Fitting a nanobody to acylphosphatase

The starting design was a 120-residue nanobody, modelled against the strands and neighbouring loops of acylphosphatase.

Target sequence: MTSKHIVVSGRVQGVNFRSAAQDAATDLGIAGWVRNRDDGSVEMLVEGDDDAVERMVGWARQGPSAAEVTDVDVTDTEPQGLSSFEQA

Starting nanobody: QLQLVESGGGLVQPGGSLRLSCEASGFISDDDLMAWYRQAPGKQRELVAFIIGGGLRMYADSVKGRFTISRDNAKNTVYLQMNSLRPEDTAIYYCAKIDTGGRGSYYVYWGKGTPVTVSS

Modelled complex:
């Protein structure tokens, strides 16, 4: 079980990033949440199996086709025991 | 620095209710991620509830339907309403502020805790 905090920068809001992240997380069995920040970034907490979380991080570096990701900041966090992935 | 002070803990019978409060010494806003954690004797600290952004609330499976997190930003206070309490809810309950910084940092500011005992 691994948990990571992810901040994605670039042209990442208004491009269905949160919905695409939820779809990707659901397909990978990832729990957590995703939200837009006031500074224009997309912020996520993702937790699940180690391999699934690494795949989710890889997905976040590209995002949906309309996004232009310029930076992804990843920090390890304590697993929180969440059972779903929600858009905030 | 930021201080979080919990109150409202105590001894309660199974099935009872308690309302925990967490007062912050500094300003809190909807952008702040606020949470309650708990630590039972001999166990690791575990998440109980988050409140995120514009009102998304997330709960550990063990407390869903029984506990409600809320915040009152005008009072710099976060609450945990605990209903239908069970002996396994016995723990020290900690308020937390999760500061993500926007710089790739992730800090948890902890309160000192308020003990809750659920015993028949």
């Amino acid at each position: 079980m691994t948990s990571k905090h992810i901040v994605v920068s670039g042209r990442v809001q208004g491009v269905n990033f949160r919905s695409a992240a939820q779809d990707a997380a659901t397909d990978l069995g990832i729990a957590g949440w995703v939200r837009n920040r006031d500074d224009g970034s997309v912020e996520m907490l993702v937790e699940g199996d180690d391999d699934a979380v690494e795949r989710m991080v890889g997905w976040a570096r590209q995002g949906p086709s309309a996004a232009e990701v310029t930076d992804v900041d990843v920090t390890d966090t304590e697993p929180q025991g969440l059972s779903s992935f929600e858009q905030a | 620095q930021l201080q979080l002070v919990e109150s409202g803990g105590g001894l309660v019978q199974p099935g009872g209710s308690l309302r925990l409060s967490c007062e912050a010494s500094g300003f809190i806003s909807d952008d702040d991620l606020m949470a309650w954690y708990r630590q039972a004797p001999g166990k690791q600290r575990e998440l109980v509830a988050f409140i995120i952004g514009g009102g998304l609330r997330m709960y550990a499976d063990s407390v869903k339907g029984r506990f409600t997190i809320s915040r009152d930003n005008a009072k710099n206070t976060v609450y945990l309403q605990m209903n239908s309490l069970r002996p396994e809810d016995t723990a020290i309950y900690y308020c937390a502020k999760i500061d993500t910084g926007g710089r790739g940092s992730y800090y948890v500011y902890w309160g000192k805790g308020t003990p809750v005992t659920v015993s028949s």

The binder's Leu33 in CDR1 and Phe50, Ile52 and Met58 in CDR2 gathered around the target's Trp33. CDR3 reached target residues including His5, Arg37, Glu43 and Asp73, while the framework met the target's Gln80 and Ser83. Numbering is sequential along each chain and follows no antibody scheme.

All structures and outcomes here were computed rather than measured. Each variant was made from, and compared with, the best design so far, called the incumbent.

L33I rearranged the branching of a CDR1 leucine that rested on the target's Trp33. The thing to know about L33I is that it strengthened the predicted interaction, and it was carried forward. Isoleucine kept that contact and added the target's Arg35, while the binder's Ile52 reached the target's Ala88. Branching nearer the backbone probably suited this surface better.

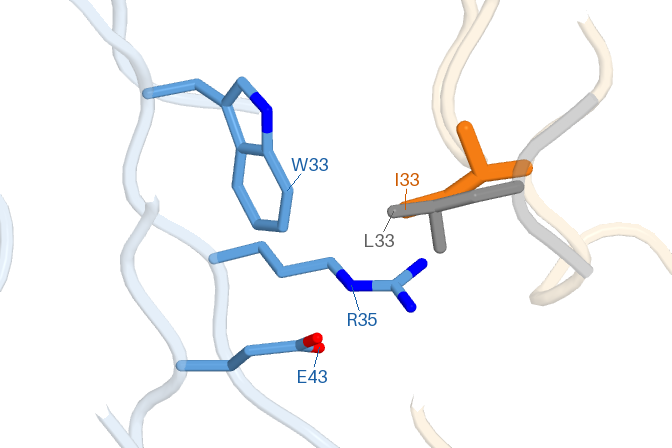
L33I, with the old side chain in gray, the new one in orange, and the target's Trp33, Arg35 and Glu43 in blue. Dashes in these pictures mark polar contacts in a single prediction; a bond that most other predictions lack is treated as absent in the text.

R103H replaced a CDR3 arginine that formed salt bridges with the target's Asp71 and Asp73. With R103H, the modelled complex held about as well as before, so the incumbent stayed. Histidine touched and hydrogen-bonded to Asp73, and nearby hydrogen bonds were reshuffled. The new contacts may have offset the lost charge pairing.

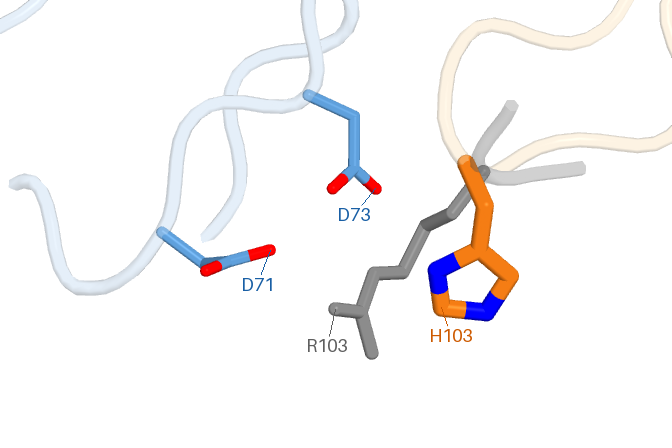
R103H beside the target's Asp71 and Asp73.

L56A shortened a CDR2 leucine lying against the target's Glu86 and Ala88. The variant looked like a worse binder than the incumbent in the prediction and was dropped. Alanine still touched Ala88 but no longer reached Glu86, suggesting that leucine's extra surface was useful.

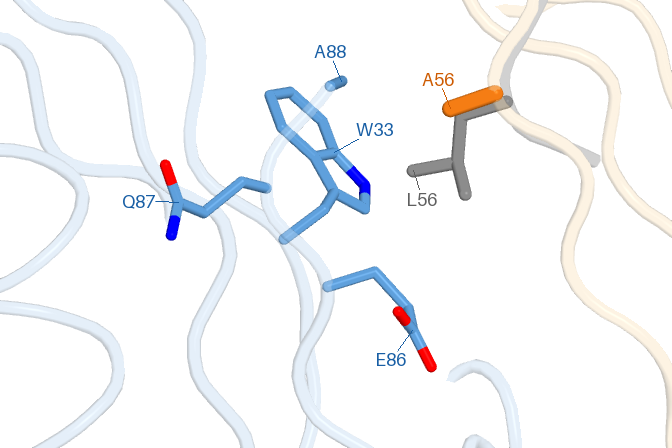
L56A with the target's Trp33, Glu86, Gln87 and Ala88.

G101H added a side chain to a CDR3 glycine that only grazed the target's Arg37. The computed call on G101H was no real difference, and glycine stayed. Histidine made a hydrogen bond to Arg37, perhaps gaining little over the bonds both groups could make with water.

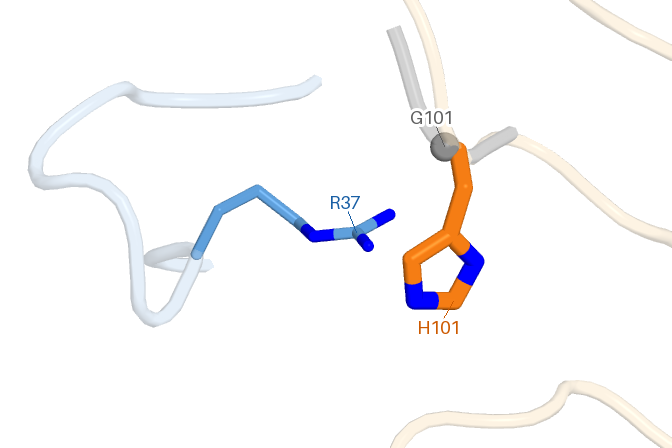
G101H beside the target's Arg37.

I33T/M58N made two binder positions more polar: Ile33, which touched the target's Trp33 and Arg35, and Met58, which touched its Gly32, Trp33, Leu82 and Glu86. What stood out was that the pair greatly weakened the predicted interaction, and it was discarded. No reliable pose emerged. Losing nonpolar cover around Trp33 was a plausible cause, though neither substitution could be blamed alone.

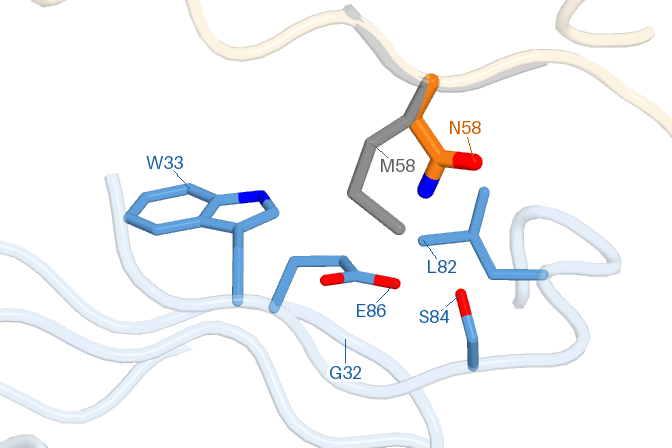
M58N, with the variant laid onto the earlier design's pose, near the target's Gly32, Trp33, Leu82 and Glu86.

I52Q put an amide in place of a CDR2 isoleucine nestled against the target's Trp33, Arg35 and Ala88. Owing to I52Q, the modelled complex weakened sharply, so isoleucine remained. The variant could not be placed with confidence, but a flexible, polar side chain was probably a poor partner for the tryptophan ring.

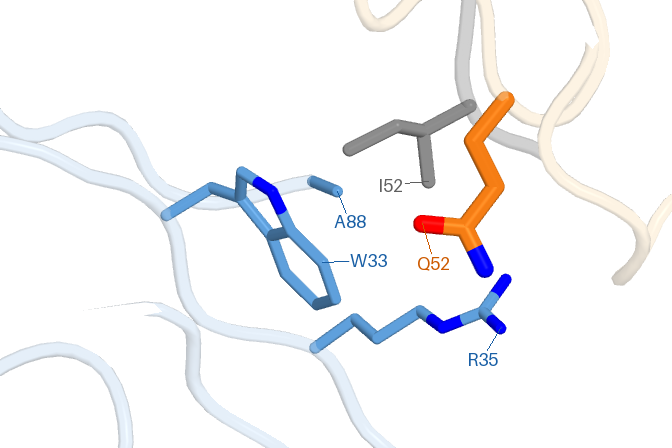
I52Q, overlaid on the earlier design's pose, with the target's Trp33, Arg35 and Ala88.

Y107I exchanged a CDR3 tyrosine that had no consistent contact with the target. This variant looked like neither a better nor a worse predicted binder than the incumbent and was not kept. Isoleucine made no lasting contact either, which likely explained the indifference.

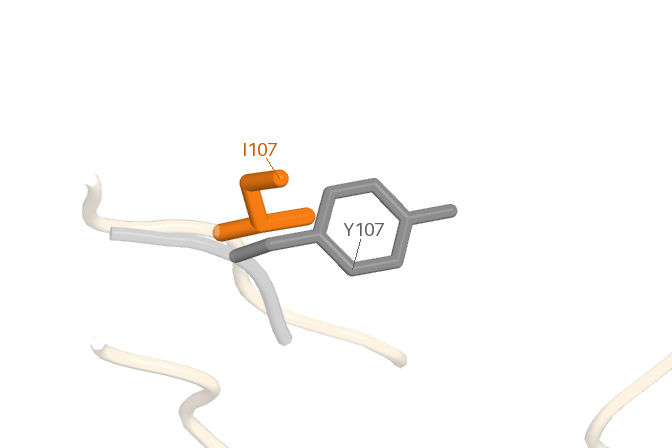
Y107I, with no target residue close enough to be drawn.

F50K swapped a CDR2 phenylalanine, in contact with the target's Trp33 and Leu82, for lysine. Here the computed call was far worse, and the incumbent stood. There was no trustworthy pose to inspect, although bringing a charge into that nonpolar patch may have been costly.

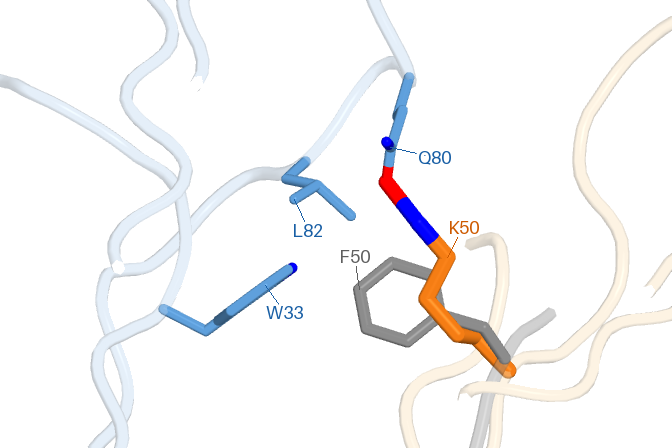
F50K with the target's Trp33, Gln80 and Leu82.

Y106W enlarged a CDR3 aromatic residue that lay across the target's His5, Leu45 and Thr77. The main point about Y106W is that it strengthened the predicted interaction, making this the new incumbent. Tryptophan kept those partners and also reached the target's Trp33, so its broader ring probably filled the site more fully. Among other shifts, the backbone of the binder's Ser105 gained a hydrogen bond to the target's His5.

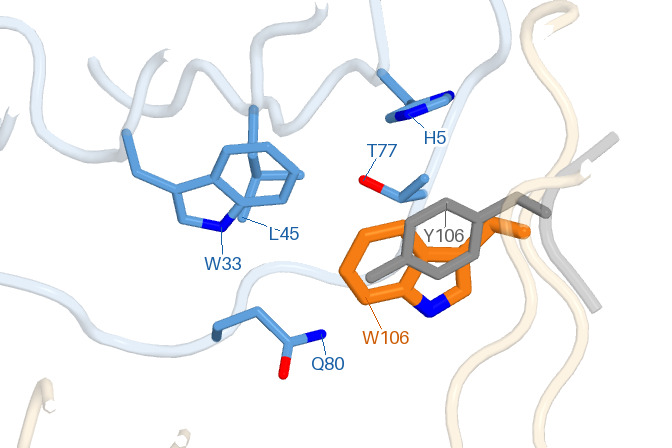
Y106W among the target's His5, Trp33, Leu45, Thr77 and Gln80.

D31M/F50A combined substitutions in CDR1 and CDR2. The binder's Asp31 made a backbone hydrogen bond to the target's Arg35 and sat near its Asp38, another negative charge, while the binder's Phe50 now leaned on the target's Gln80. Owing to the pair, the modelled complex became much stronger, and both substitutions were carried forward.

Met31 kept the backbone bond and settled against the target's Arg35, Arg37 and Asp38, whereas Ala50 had no regular partner. The binder's Ile52 traded its packing against Arg35 for a backbone hydrogen bond to it. Replacing charge repulsion with close packing was an appealing explanation, but neither substitution was tested alone, so the credit could not be divided.

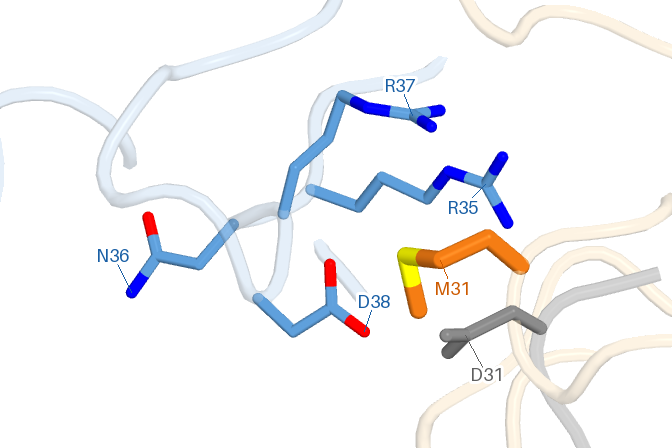
D31M with the target's Arg35, Asn36, Arg37 and Asp38.

T100W placed a large ring in CDR3 where threonine hydrogen-bonded to the target's Arg35, Arg37 and Glu43. In the model, the variant looked like a far worse binder than the incumbent, and it was set aside. Tryptophan gave up those bonds and lay on the target's His5, which lost its contacts with the binder's Ser105 and Trp106. The ring apparently both broke a polar network and crowded its neighbours.

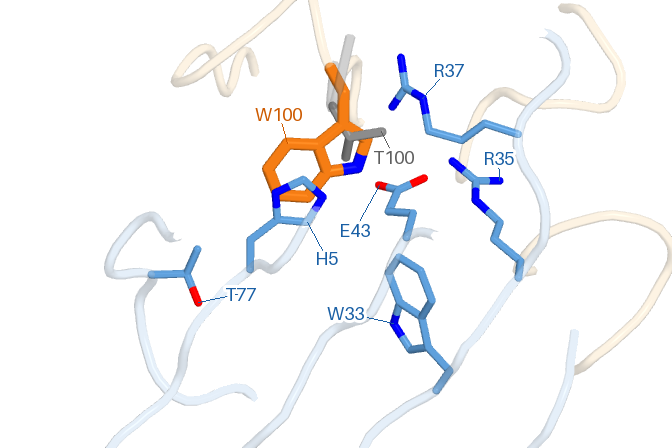
T100W with the target's His5, Arg35, Arg37 and Glu43 among the residues drawn.

W106L substituted leucine for the binder tryptophan spanning the target's His5, Trp33, Leu45 and Thr77. The predicted verdict on W106L was worse, so tryptophan stayed. Leucine reached only His5 and Thr77, and the binder's Ser105 lost its backbone bond to His5. The smaller side chain seemed unable to bridge the whole patch.

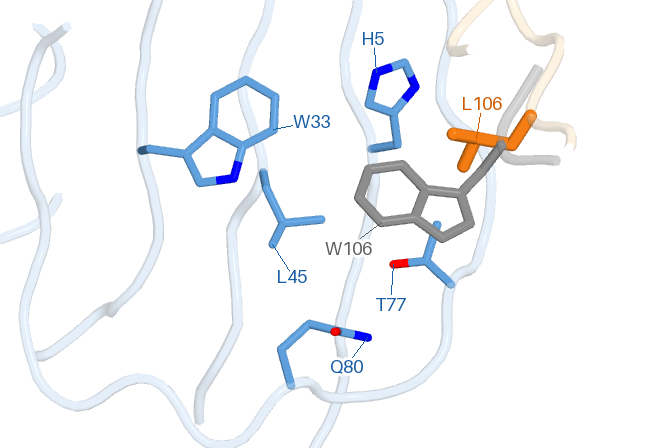
W106L near the target's His5, Trp33, Leu45, Thr77 and Gln80.

L56H introduced histidine at the CDR2 leucine that touched the target's Glu86 and Ala88. The upshot of L56H was a weaker predicted interaction, and it was not adopted. Yet histidine kept both contacts and added hydrogen bonds to Glu86 and the backbone of the target's Gln87. The contacts did not explain the result, though stripping water from a polar ring may have cost more than the bonds returned.

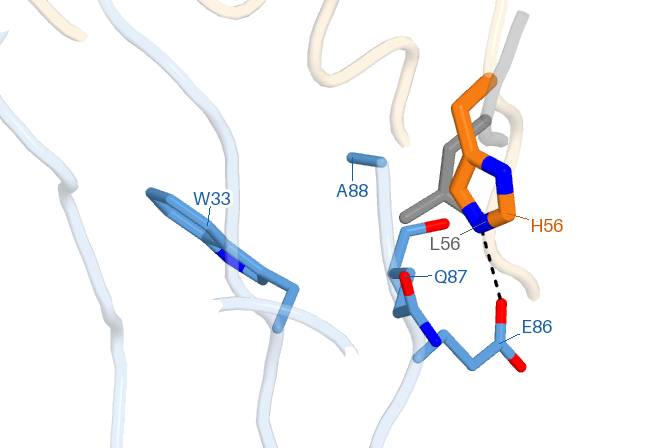
L56H beside the target's Trp33, Glu86, Gln87 and Ala88.

T100R put arginine in place of the binder threonine bonded to the target's Arg35, Arg37 and Glu43. As a result of T100R, the computed complex weakened greatly, and threonine was retained. No dependable pose was found. A long, positive side chain probably fitted badly beside the target's arginines, even with Glu43 nearby.

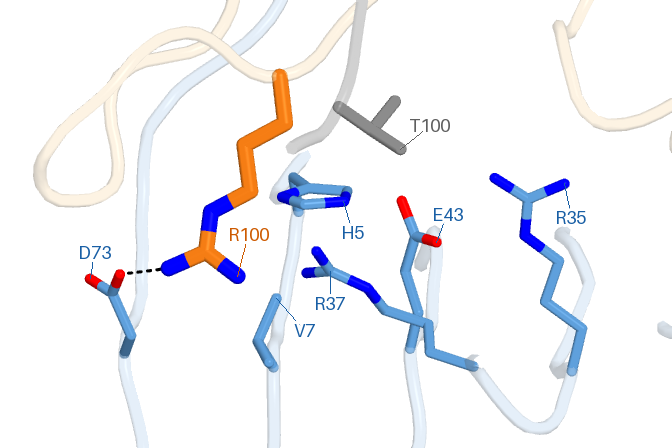
T100R with nearby target residues including Arg35, Arg37 and Glu43.

M58R changed the CDR2 methionine that lay against the target's Trp33, Leu82 and Glu86. The variant looked like a much poorer predicted binder than the incumbent and was rejected. Arginine still touched Leu82 and Glu86 and hydrogen-bonded to the target's Gly32 backbone and Ser84. However, it lost Trp33, and the binder's Tyr37 lost a hydrogen bond to the target's Gln80. The new polar contacts apparently could not replace nonpolar packing on Trp33.

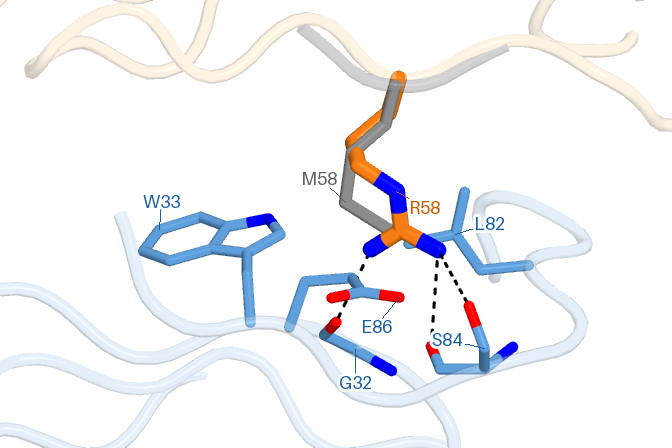
M58R among the target's Gly32, Trp33, Leu82, Ser84 and Glu86.

I33K/T100N altered the binder's Ile33, resting on the target's Trp33 and Arg35, and the binder's Thr100, bonded to the target's Arg35, Arg37 and Glu43. The computed call was far worse, leaving the incumbent in place. The variant had no convincing pose. Lysine may have been repelled by Arg35, or asparagine may have missed threonine's bonding geometry, but the effects could not be separated.

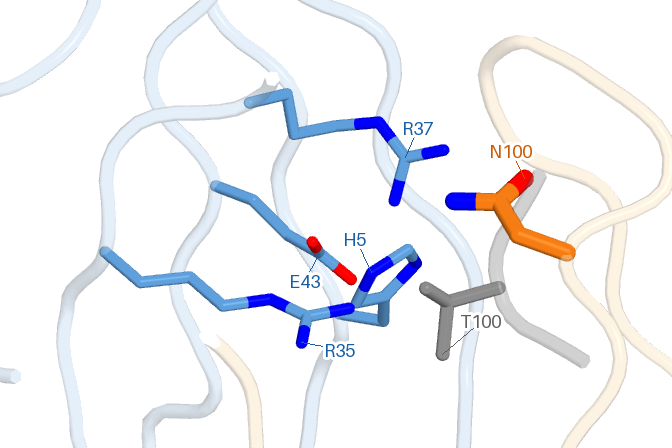
T100N, with the variant superimposed on the earlier design's pose, beside the target's His5, Arg35, Arg37 and Glu43.

The best design overall carried D31M/L33I/F50A/Y106W. It was predicted to bind far better than the starting nanobody, with a confidently modelled interface.

Final nanobody: QLQLVESGGGLVQPGGSLRLSCEASGFISDMDIMAWYRQAPGKQRELVAAIIGGGLRMYADSVKGRFTISRDNAKNTVYLQMNSLRPEDTAIYYCAKIDTGGRGSWYVYWGKGTPVTVSS

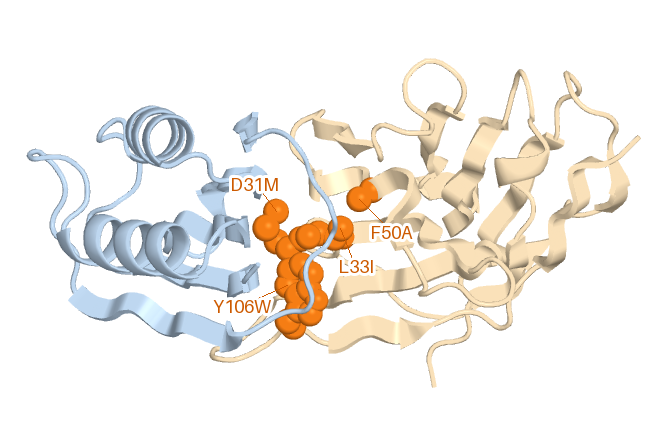
The whole final complex, with the target in pale blue, the binder in pale orange and the side chains that differ from the start as orange spheres.

For this target, the predictions favor nonpolar cover around its Trp33, supplied by the binder's Ile33, Ile52 and Met58 and by a broad Trp106 that also spans the target's His5, Leu45 and Thr77. They favor a small, hydrogen-bonding threonine at binder position 100, facing the target's Arg35, Arg37 and Glu43, and leucine at binder position 56 against the target's Glu86 and Ala88. The binder's Met31, beside the target's Asp38, and its small Ala50 are supported as a pair.

The predictions argue against positive charge at binder positions 50 and 58, a polar amide at 52, bulky residues at 100, a smaller or more polar residue at 56, and a smaller one at 106. An added hydrogen bond is not enough by itself: the favored designs keep nonpolar surfaces closely packed and leave the polar network around the binder's Thr100 intact.